Client: The target is a DUF2591 domain-containing protein from Enterobacteriaceae.

Target sequence: MKIKTEELRGDLLDLAVALAVGEIRPRINLGGGCVVSNGHSLHRFYPSSEWQHGGPLIEAHSPVITICQAKIRTEISTFEDDVSKTGIGYGLTYLESFCRALVSLKLGDEVNIPDELTA

Starting binder: MSAKEEFKAFVEEFKKESEYMEDFSDIKKLMRKLAKGIKDKELLKLIEEAIEEEDPKFELQKLVVKYGLN

Here is the predicted structure of the unmutated complex.
Amino acid sequence: MKIKTEELRGDLLDLAVALAVGEIRPRINLGGGCVVSNGHSLHRFYPSSEWQHGGPLIEAHSPVITICQAKIRTEISTFEDDVSKTGIGYGLTYLESFCRALVSLKLGDEVNIPDELTA
Amino acid sequence: MSAKEEFKAFVEEFKKESEYMEDFSDIKKLMRKLAKGIKDKELLKLIEEAIEEEDPKFELQKLVVKYGLN
């Protein structure tokens, strides 16, 4: 399915983050919830709602976070090989705002999520 | 009973019993147990192929999409 990054939430936002950072075999599990693989087991991956999962990503990307009119704006910028790239995301929480910014930076403002990952 | 109906019953029971399973070896064991009830030969072959993969629950999820049960 195609979905705008600003419309991602919950399990779909978590899955998009997993895709953006290159996790192994990410998907929304048959029983619900985002999971990633490590070759012999599954692990829950909730960067948009669990600080234990989202916090390390925030630390790694040095976002600029601003509060405006009851919402949170996150901006992540990179400069690699003389190319500047920026991702911007909004949310009602720090984690949601950051996750949308990271997905925008890595995958763009519209993402294509294969249907087999959301069964 | 059609292959699709057999597979739907398999998936429903698998979801119920696998809710908190994380270990691939445990997941494979459950899939083998439930596969004993499958009569459609082609469906059984597809499930057995999924069991032999590195991530059997993900391969099962791909079959769910193929059969239009998502």

Consultant: All structures and changes in binding discussed here are computed, not measured.

Client: What happens to the binder with A9I and F14Y?

Consultant: Both lie in helix 1, where Ala9 has no steady contact and Phe14 rests against the target's Leu30. The mutant is inferior by the score to the starting design, our reference. It has no reliable docked position, so contacts cannot show which larger side chain is responsible.

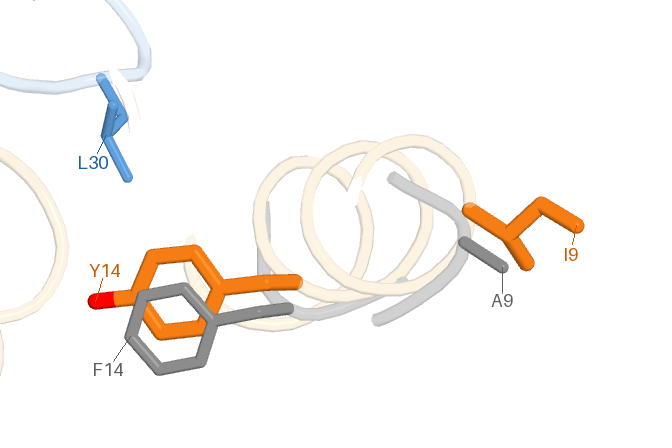
A9I and F14Y near target Leu30, with old side chains gray, new ones orange and target residues blue. Throughout, dashed lines are the polar contacts of just the one model drawn; only those that persist from model to model count as bonds in the text.

Client: How about F24S with Q61W?

Consultant: Phe24, in helix 2, lies across target Gly39, His40, Ser41 and Leu42, with a backbone hydrogen bond to His40. Gln61, in helix 4, meets target Arg27, Leu30 and Ala119 and hydrogen-bonds to the backbone of Ile28, Glu116 and Leu117. The pair is predicted to destabilize the complex, and placement becomes uncertain. Serine gives up a broad packing surface, while tryptophan probably cannot reproduce the amide's bonds.

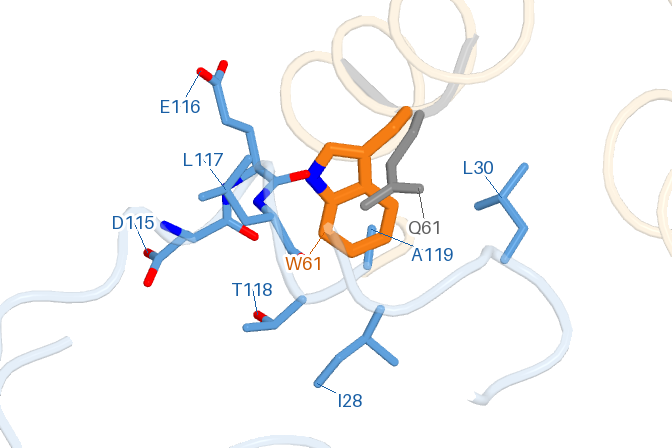
Q61W laid onto the reference pose, among target Ile28, Leu30 and Asp115 through Ala119.

Client: And E22Q with V64A?

Consultant: Glu22, in a loop, pairs its backbone with that of target Leu42, and Val64 in helix 4 grazes target Leu30 and Ala119. By the score, this mutant is inferior. No dependable pose emerges. Glutamine could make the same backbone bond, so the lost charge or alanine's smaller surface may matter.

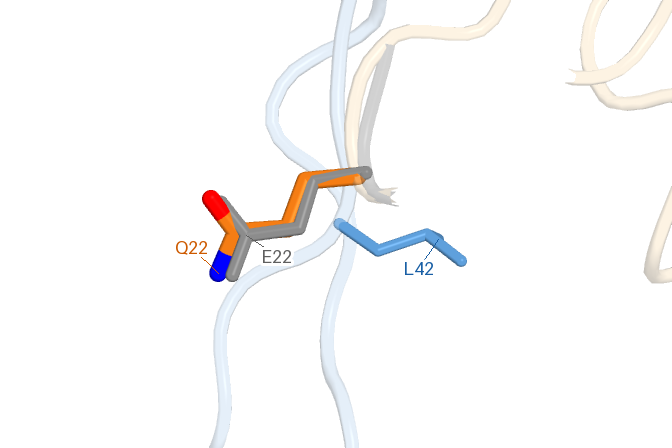
E22Q beside target Leu42.

Client: What do Q61I and V65N do?

Consultant: They replace Gln61, with its bonds to the target backbone, and Val65, which leans on target Glu116 a helical turn later. Together they are predicted to destabilize the complex, leaving the docking unresolved. Isoleucine has no side-chain hydrogen bonding, a plausible cost, though asparagine may contribute too.

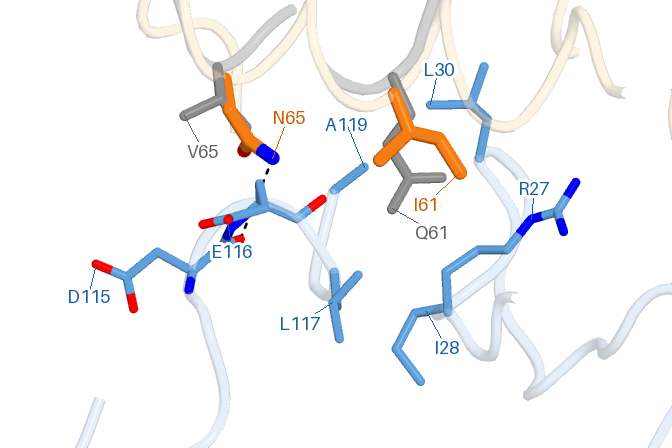
Q61I and V65N near target Arg27, Ile28, Leu30, Glu116 and Leu117.

Client: What about D23N and D55E?

Consultant: Both are loop residues. Asp23 only brushes target His40 and Ser41, while Asp55 sits against target Arg25 and forms a salt bridge with Arg27. The result is inferior by the score, with no trustworthy binding geometry. Glutamate keeps the charge but extends it farther, perhaps out of register with the arginines; the effect of D23N cannot be separated.

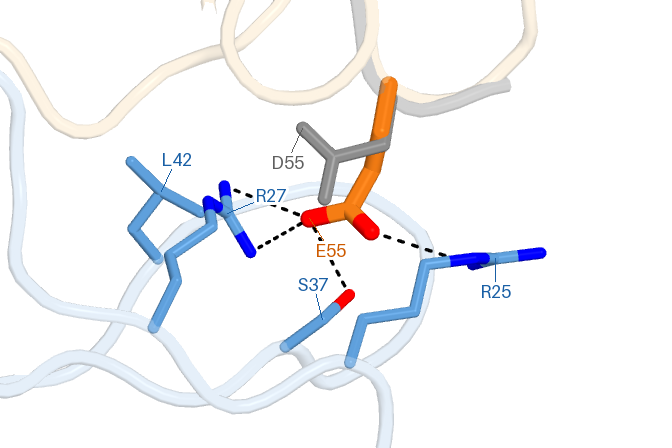
D55E with target Arg25, Arg27, Ser37 and Leu42.

Client: How do Y20G and K57A fare?

Consultant: Tyr20 is in a loop with no lasting target contact. Lys57, in helix 4, hydrogen-bonds to target Asn29 and lies against Asn29 and Leu30. This mutant is predicted to stabilize the complex greatly and becomes the reference, carrying both changes forward.

Gly20 still makes no steady contact, and Ala57 just grazes target Arg27. Binder Ile27 now reaches target Leu42, while binder Lys62 eases off Glu116. Removing a positive charge near Arg27 may help, or glycine may relax the loop, but the contacts alone do not explain so large a gain.

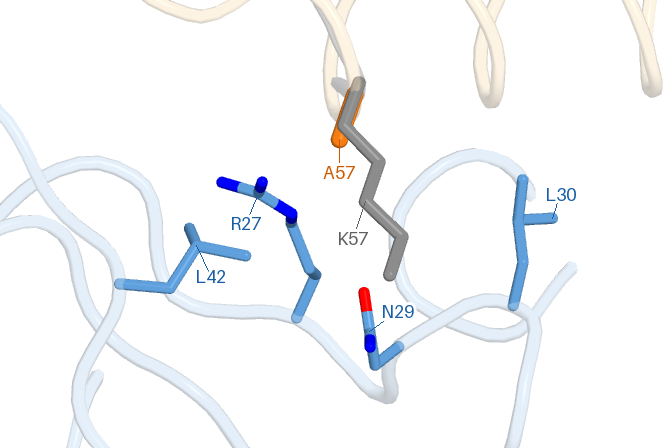
K57A near target Arg27, Asn29, Leu30 and Leu42.

Client: On that reference, what about D23T and F24L?

Consultant: Asp23 is at the fringe of target His40 and Ser41, and Phe24 covers Gly39 through Leu42. The mutant is far inferior by the score. Thr23 remains peripheral, and Leu24 keeps the backbone bond but no longer packs on Ser41. Binder Lys62 regains target Glu116, but Phe58 loses Arg25 and Asp55 loses a hydrogen bond to Ser37 present in the reference. Leucine probably fills this site less well than a flat ring.

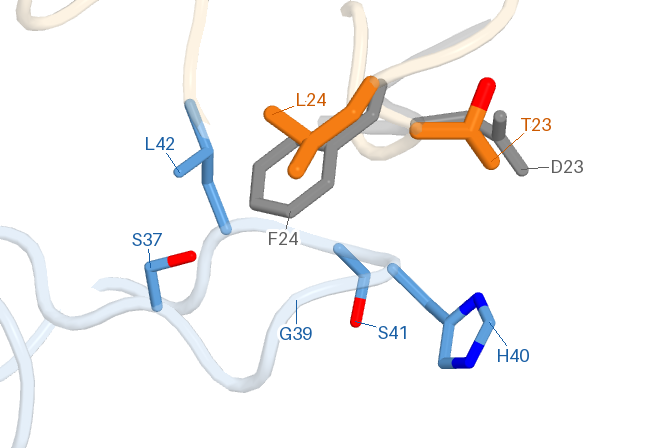
F24L and D23T beside target Ser37 and Gly39 through Leu42.

Client: What comes of E54R with A57H?

Consultant: Glu54, in a loop, forms a salt bridge with target Arg25, and Ala57 hardly reaches Arg27. The prediction is that these changes destabilize the complex. His57 hydrogen-bonds to target Arg27 and Asn29 and packs against Asn29 and Leu42, yet Arg54 only skims Arg25 and Gly39, and binder Asp55 loses Ser37. Repulsion between arginines or crowding by histidine could outweigh the added bonds.

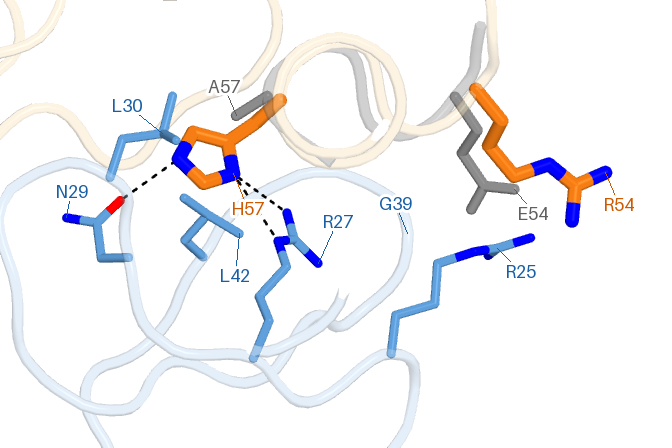
A57H and E54R near target Arg25, Arg27, Asn29, Gly39 and Leu42.

Client: And K15Y plus V65M?

Consultant: Lys15 in helix 1 rests on target Leu30, and Val65 on Glu116. By the score, the mutant is inferior by a wide margin. Tyr15 still meets Leu30, but binder Phe14 and Leu60 both lose it, and Met65 makes only glancing contact with target Asp115, Glu116 and Ala119. The bulkier replacements may pry apart the hydrophobic cluster around Leu30.

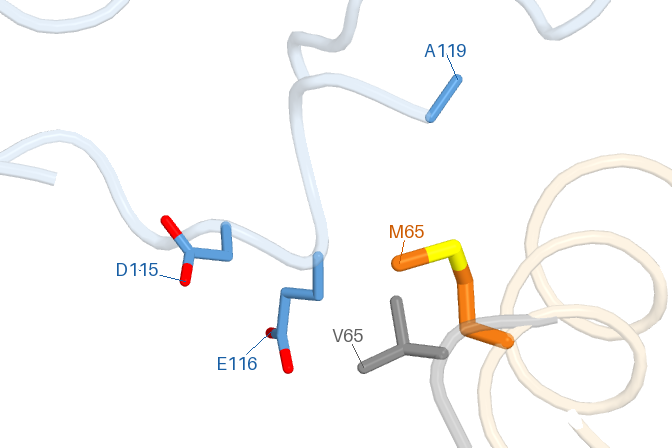
V65M near target Asp115, Glu116 and Ala119.

Client: What is predicted for D23E and E54Q?

Consultant: Asp23 skims target His40 and Ser41, and Glu54 pairs with Arg25. The score is essentially unchanged, so the reference stays. Glu23 is just as peripheral, while Gln54 gives up the salt bridge and merely brushes Arg25 and Gly39. That bridge appears dispensable, perhaps because binder Asp55 also pairs with Arg25.

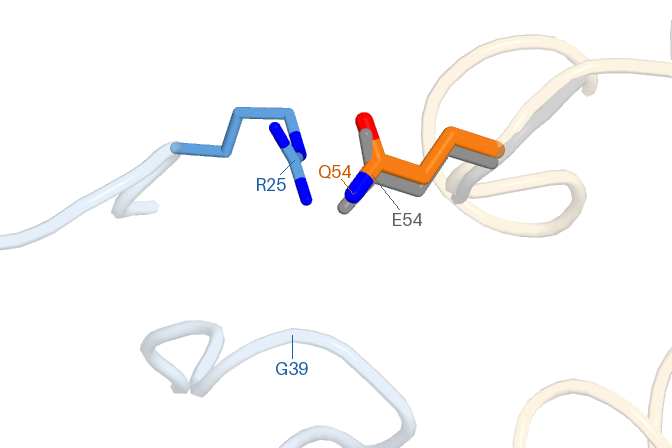
E54Q beside target Arg25 and Gly39.

Client: How about F24M with F58Q?

Consultant: Phe24 covers the target stretch around His40, and Phe58 in helix 4 lies against target Arg25, Arg27 and Leu117. Replacing both is predicted to destabilize the complex severely, and the binder cannot be placed with confidence. Rings pack well against backbone and arginine side chains, and these flexible substitutes probably offer less, though their separate costs are unknown.

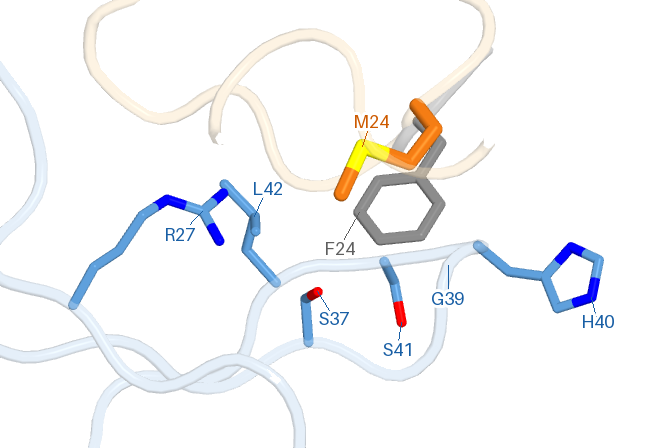
F24M with target Arg27, Ser37 and Gly39 through Leu42.

Client: What about F24L with E54Y?

Consultant: The originals contact target Gly39 through Leu42 and target Arg25, respectively. This mutant is much inferior by the score. Tyr54 trades the salt bridge for packing on Arg25 and Gly39. Leu24 again misses Ser41, and binder Asp55 again loses Ser37. The same losses with a different partner change cast suspicion on F24L.

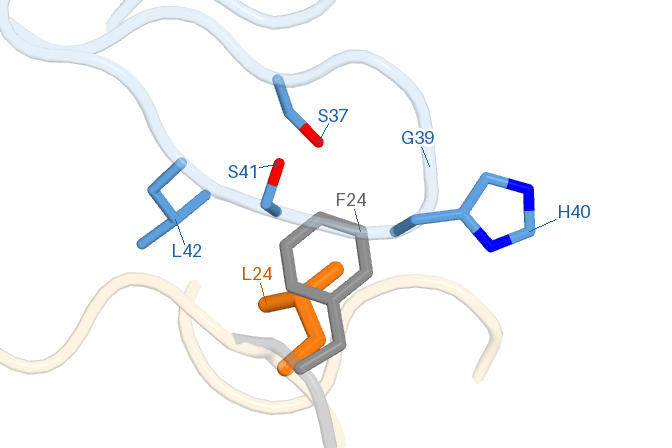
F24L against target Ser37 and Gly39 through Leu42.

Client: What do E48K and V65K do?

Consultant: Glu48, in helix 3, has no regular contact, while Val65 touches target Glu116. The changes are predicted to destabilize the complex. Lys48 stays out of the interface. Lys65 packs on target Asp115 and Glu116 and hydrogen-bonds to the backbone of Asp115 and Thr118. Binder Glu22 gains packing on Leu42, but Asp55 loses Ser37. Lysine looks suited to this acidic patch, so the contacts give no clear explanation.

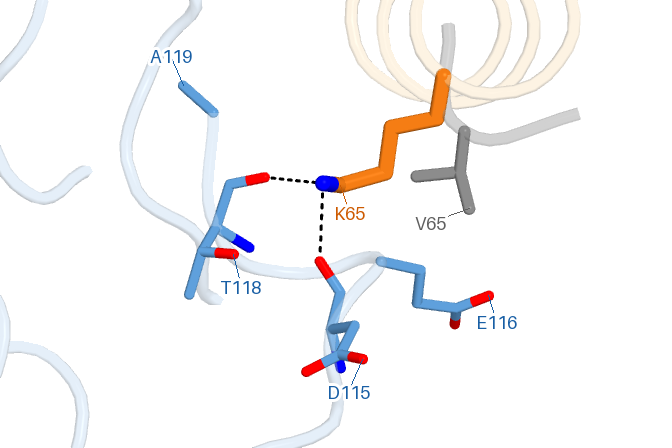
V65K near target Asp115, Glu116, Thr118 and Ala119.

Client: And E54F together with D55Y?

Consultant: Glu54 pairs with target Arg25, while Asp55 pairs with Arg25 and Arg27 and hydrogen-bonds to Ser37. The score puts this mutant far below the reference, and no credible pose is found. Since Gln54 is tolerated, the likelier causes are the loss of Asp55's network, possibly worsened by having neither acid, or the bulk of adjacent rings.

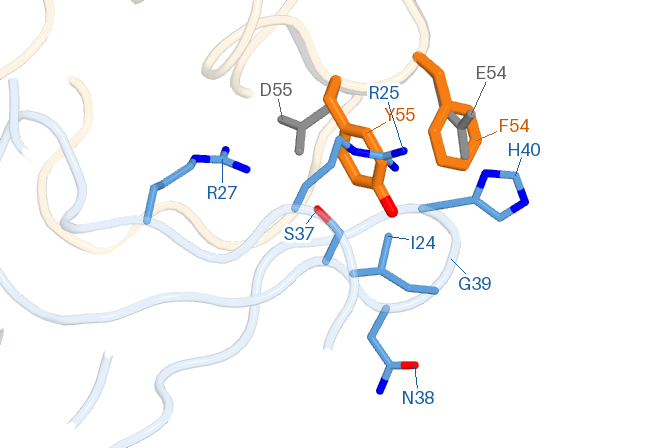
D55Y and E54F laid onto the reference pose, near target Arg25, Arg27, Ser37 and Gly39.

Client: What happens with F14E and F24M?

Consultant: Phe14 packs against target Leu30, and Phe24 against Gly39 through Leu42. A large destabilization of the complex is predicted. Glu14 scarcely reaches Leu30, and Met24 keeps the backbone bond but loses Gly39. Binder Glu54 picks up Gly39 and Val65 picks up Ala119, evidently without compensating. A carboxylate is a poor partner for leucine, and methionine probably covers less than the ring.

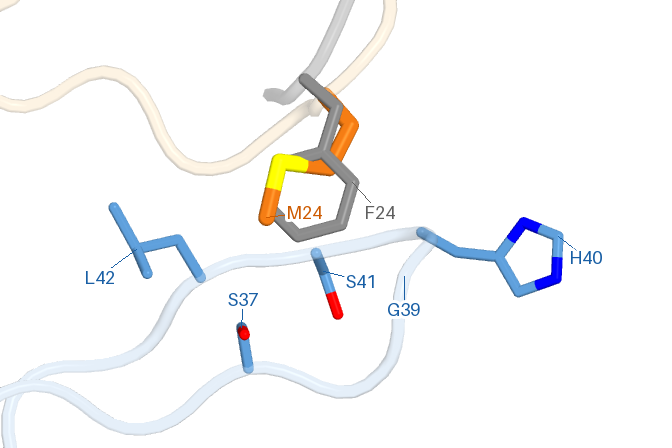
F24M beside target Ser37 and Gly39 through Leu42.

Client: How do F58M and K62P fare?

Consultant: In helix 4, Phe58 meets target Arg25, Arg27 and Leu117, and Lys62 lightly touches Glu116. The mutant is markedly inferior by the score, and its docking is indeterminate. Proline likely distorts the helix right beside Gln61, so the result says little about methionine alone.

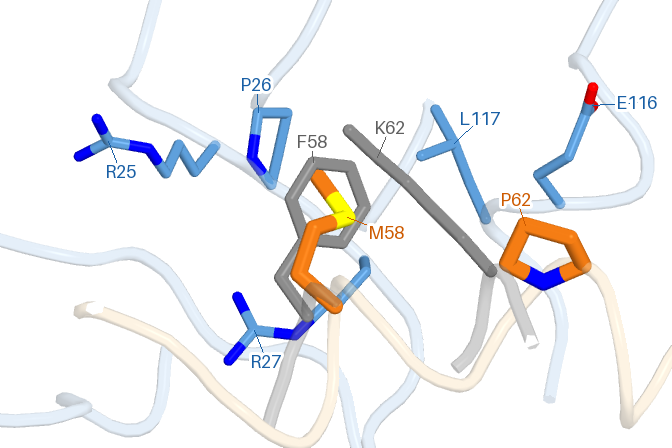
F58M and K62P near target Arg25, Arg27, Glu116 and Leu117.

Client: What about F14Y with E22M?

Consultant: Phe14 rests on target Leu30, and Glu22 makes its backbone bond to target Leu42. This pair is predicted to stabilize the complex, and it becomes the reference. Tyr14 keeps Leu30. Met22 keeps the backbone bond and adds packing on Leu42 and Arg44, although binder Ile27 lets go of Leu42. Methionine's nonpolar length plausibly suits that surface, but neither change is isolated, and F14Y also appears in the inferior mutant with A9I.

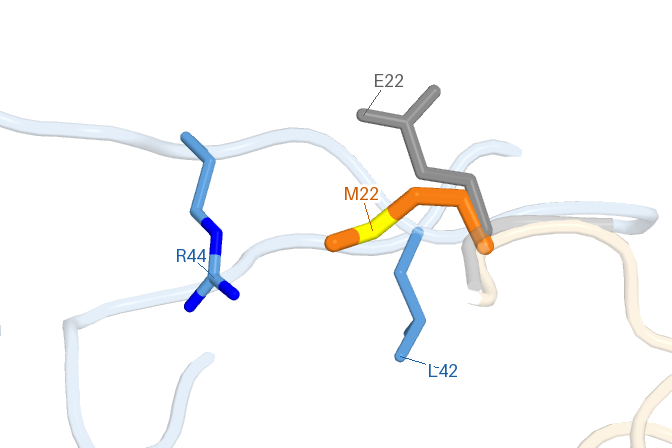
E22M against target Leu42 and Arg44.

Client: Which design is best overall?

Consultant: That one, carrying F14Y, Y20G, E22M and K57A. It is far superior to the start by the score, with a confidently predicted interface.

Its sequence: MSAKEEFKAFVEEYKKESEGMMDFSDIKKLMRKLAKGIKDKELLKLIEEAIEEEDPAFELQKLVVKYGLN

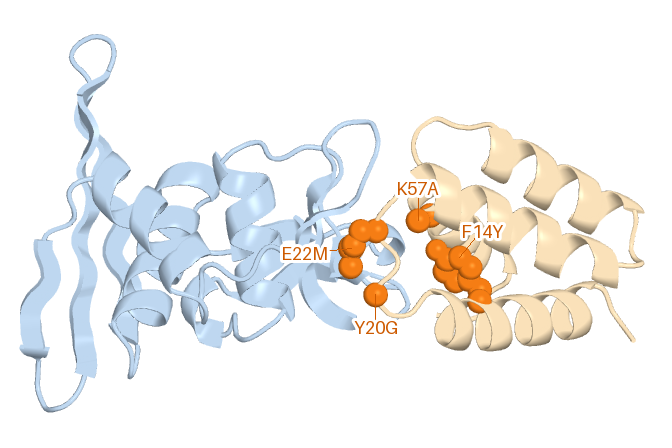
The whole final complex, with the target pale blue, the binder pale orange and side chains that differ from the start as orange spheres.

Client: What does this target want from a binder?

Consultant: With the caution that every change comes paired, the predictions favor phenylalanine at binder position 24, covering target Gly39 through Leu42, and methionine at 22, against Leu42 and Arg44. Both positions also bond backbone to backbone with the target. Around target Leu30, they favor an aromatic residue at 14, supported by Lys15, Leu60 and Val64.

At the target's Arg25 and Arg27, they favor a short acid at 55 and a ring at 58, with a small residue at 57, here accompanied by glycine at 20. Position 54 tolerates neutral glutamine. Gln61 supplies an amide for the target backbone, and compact Val65 suits Glu116.

They argue against shrinking the rings, putting charge at 14, placing arginine or aromatic bulk at 54 or 55, replacing Gln61 with a hydrophobic residue, and introducing proline into helix 4. Extra hydrogen bonds, like those of His57 and Lys65, do not by themselves ensure stronger predicted binding.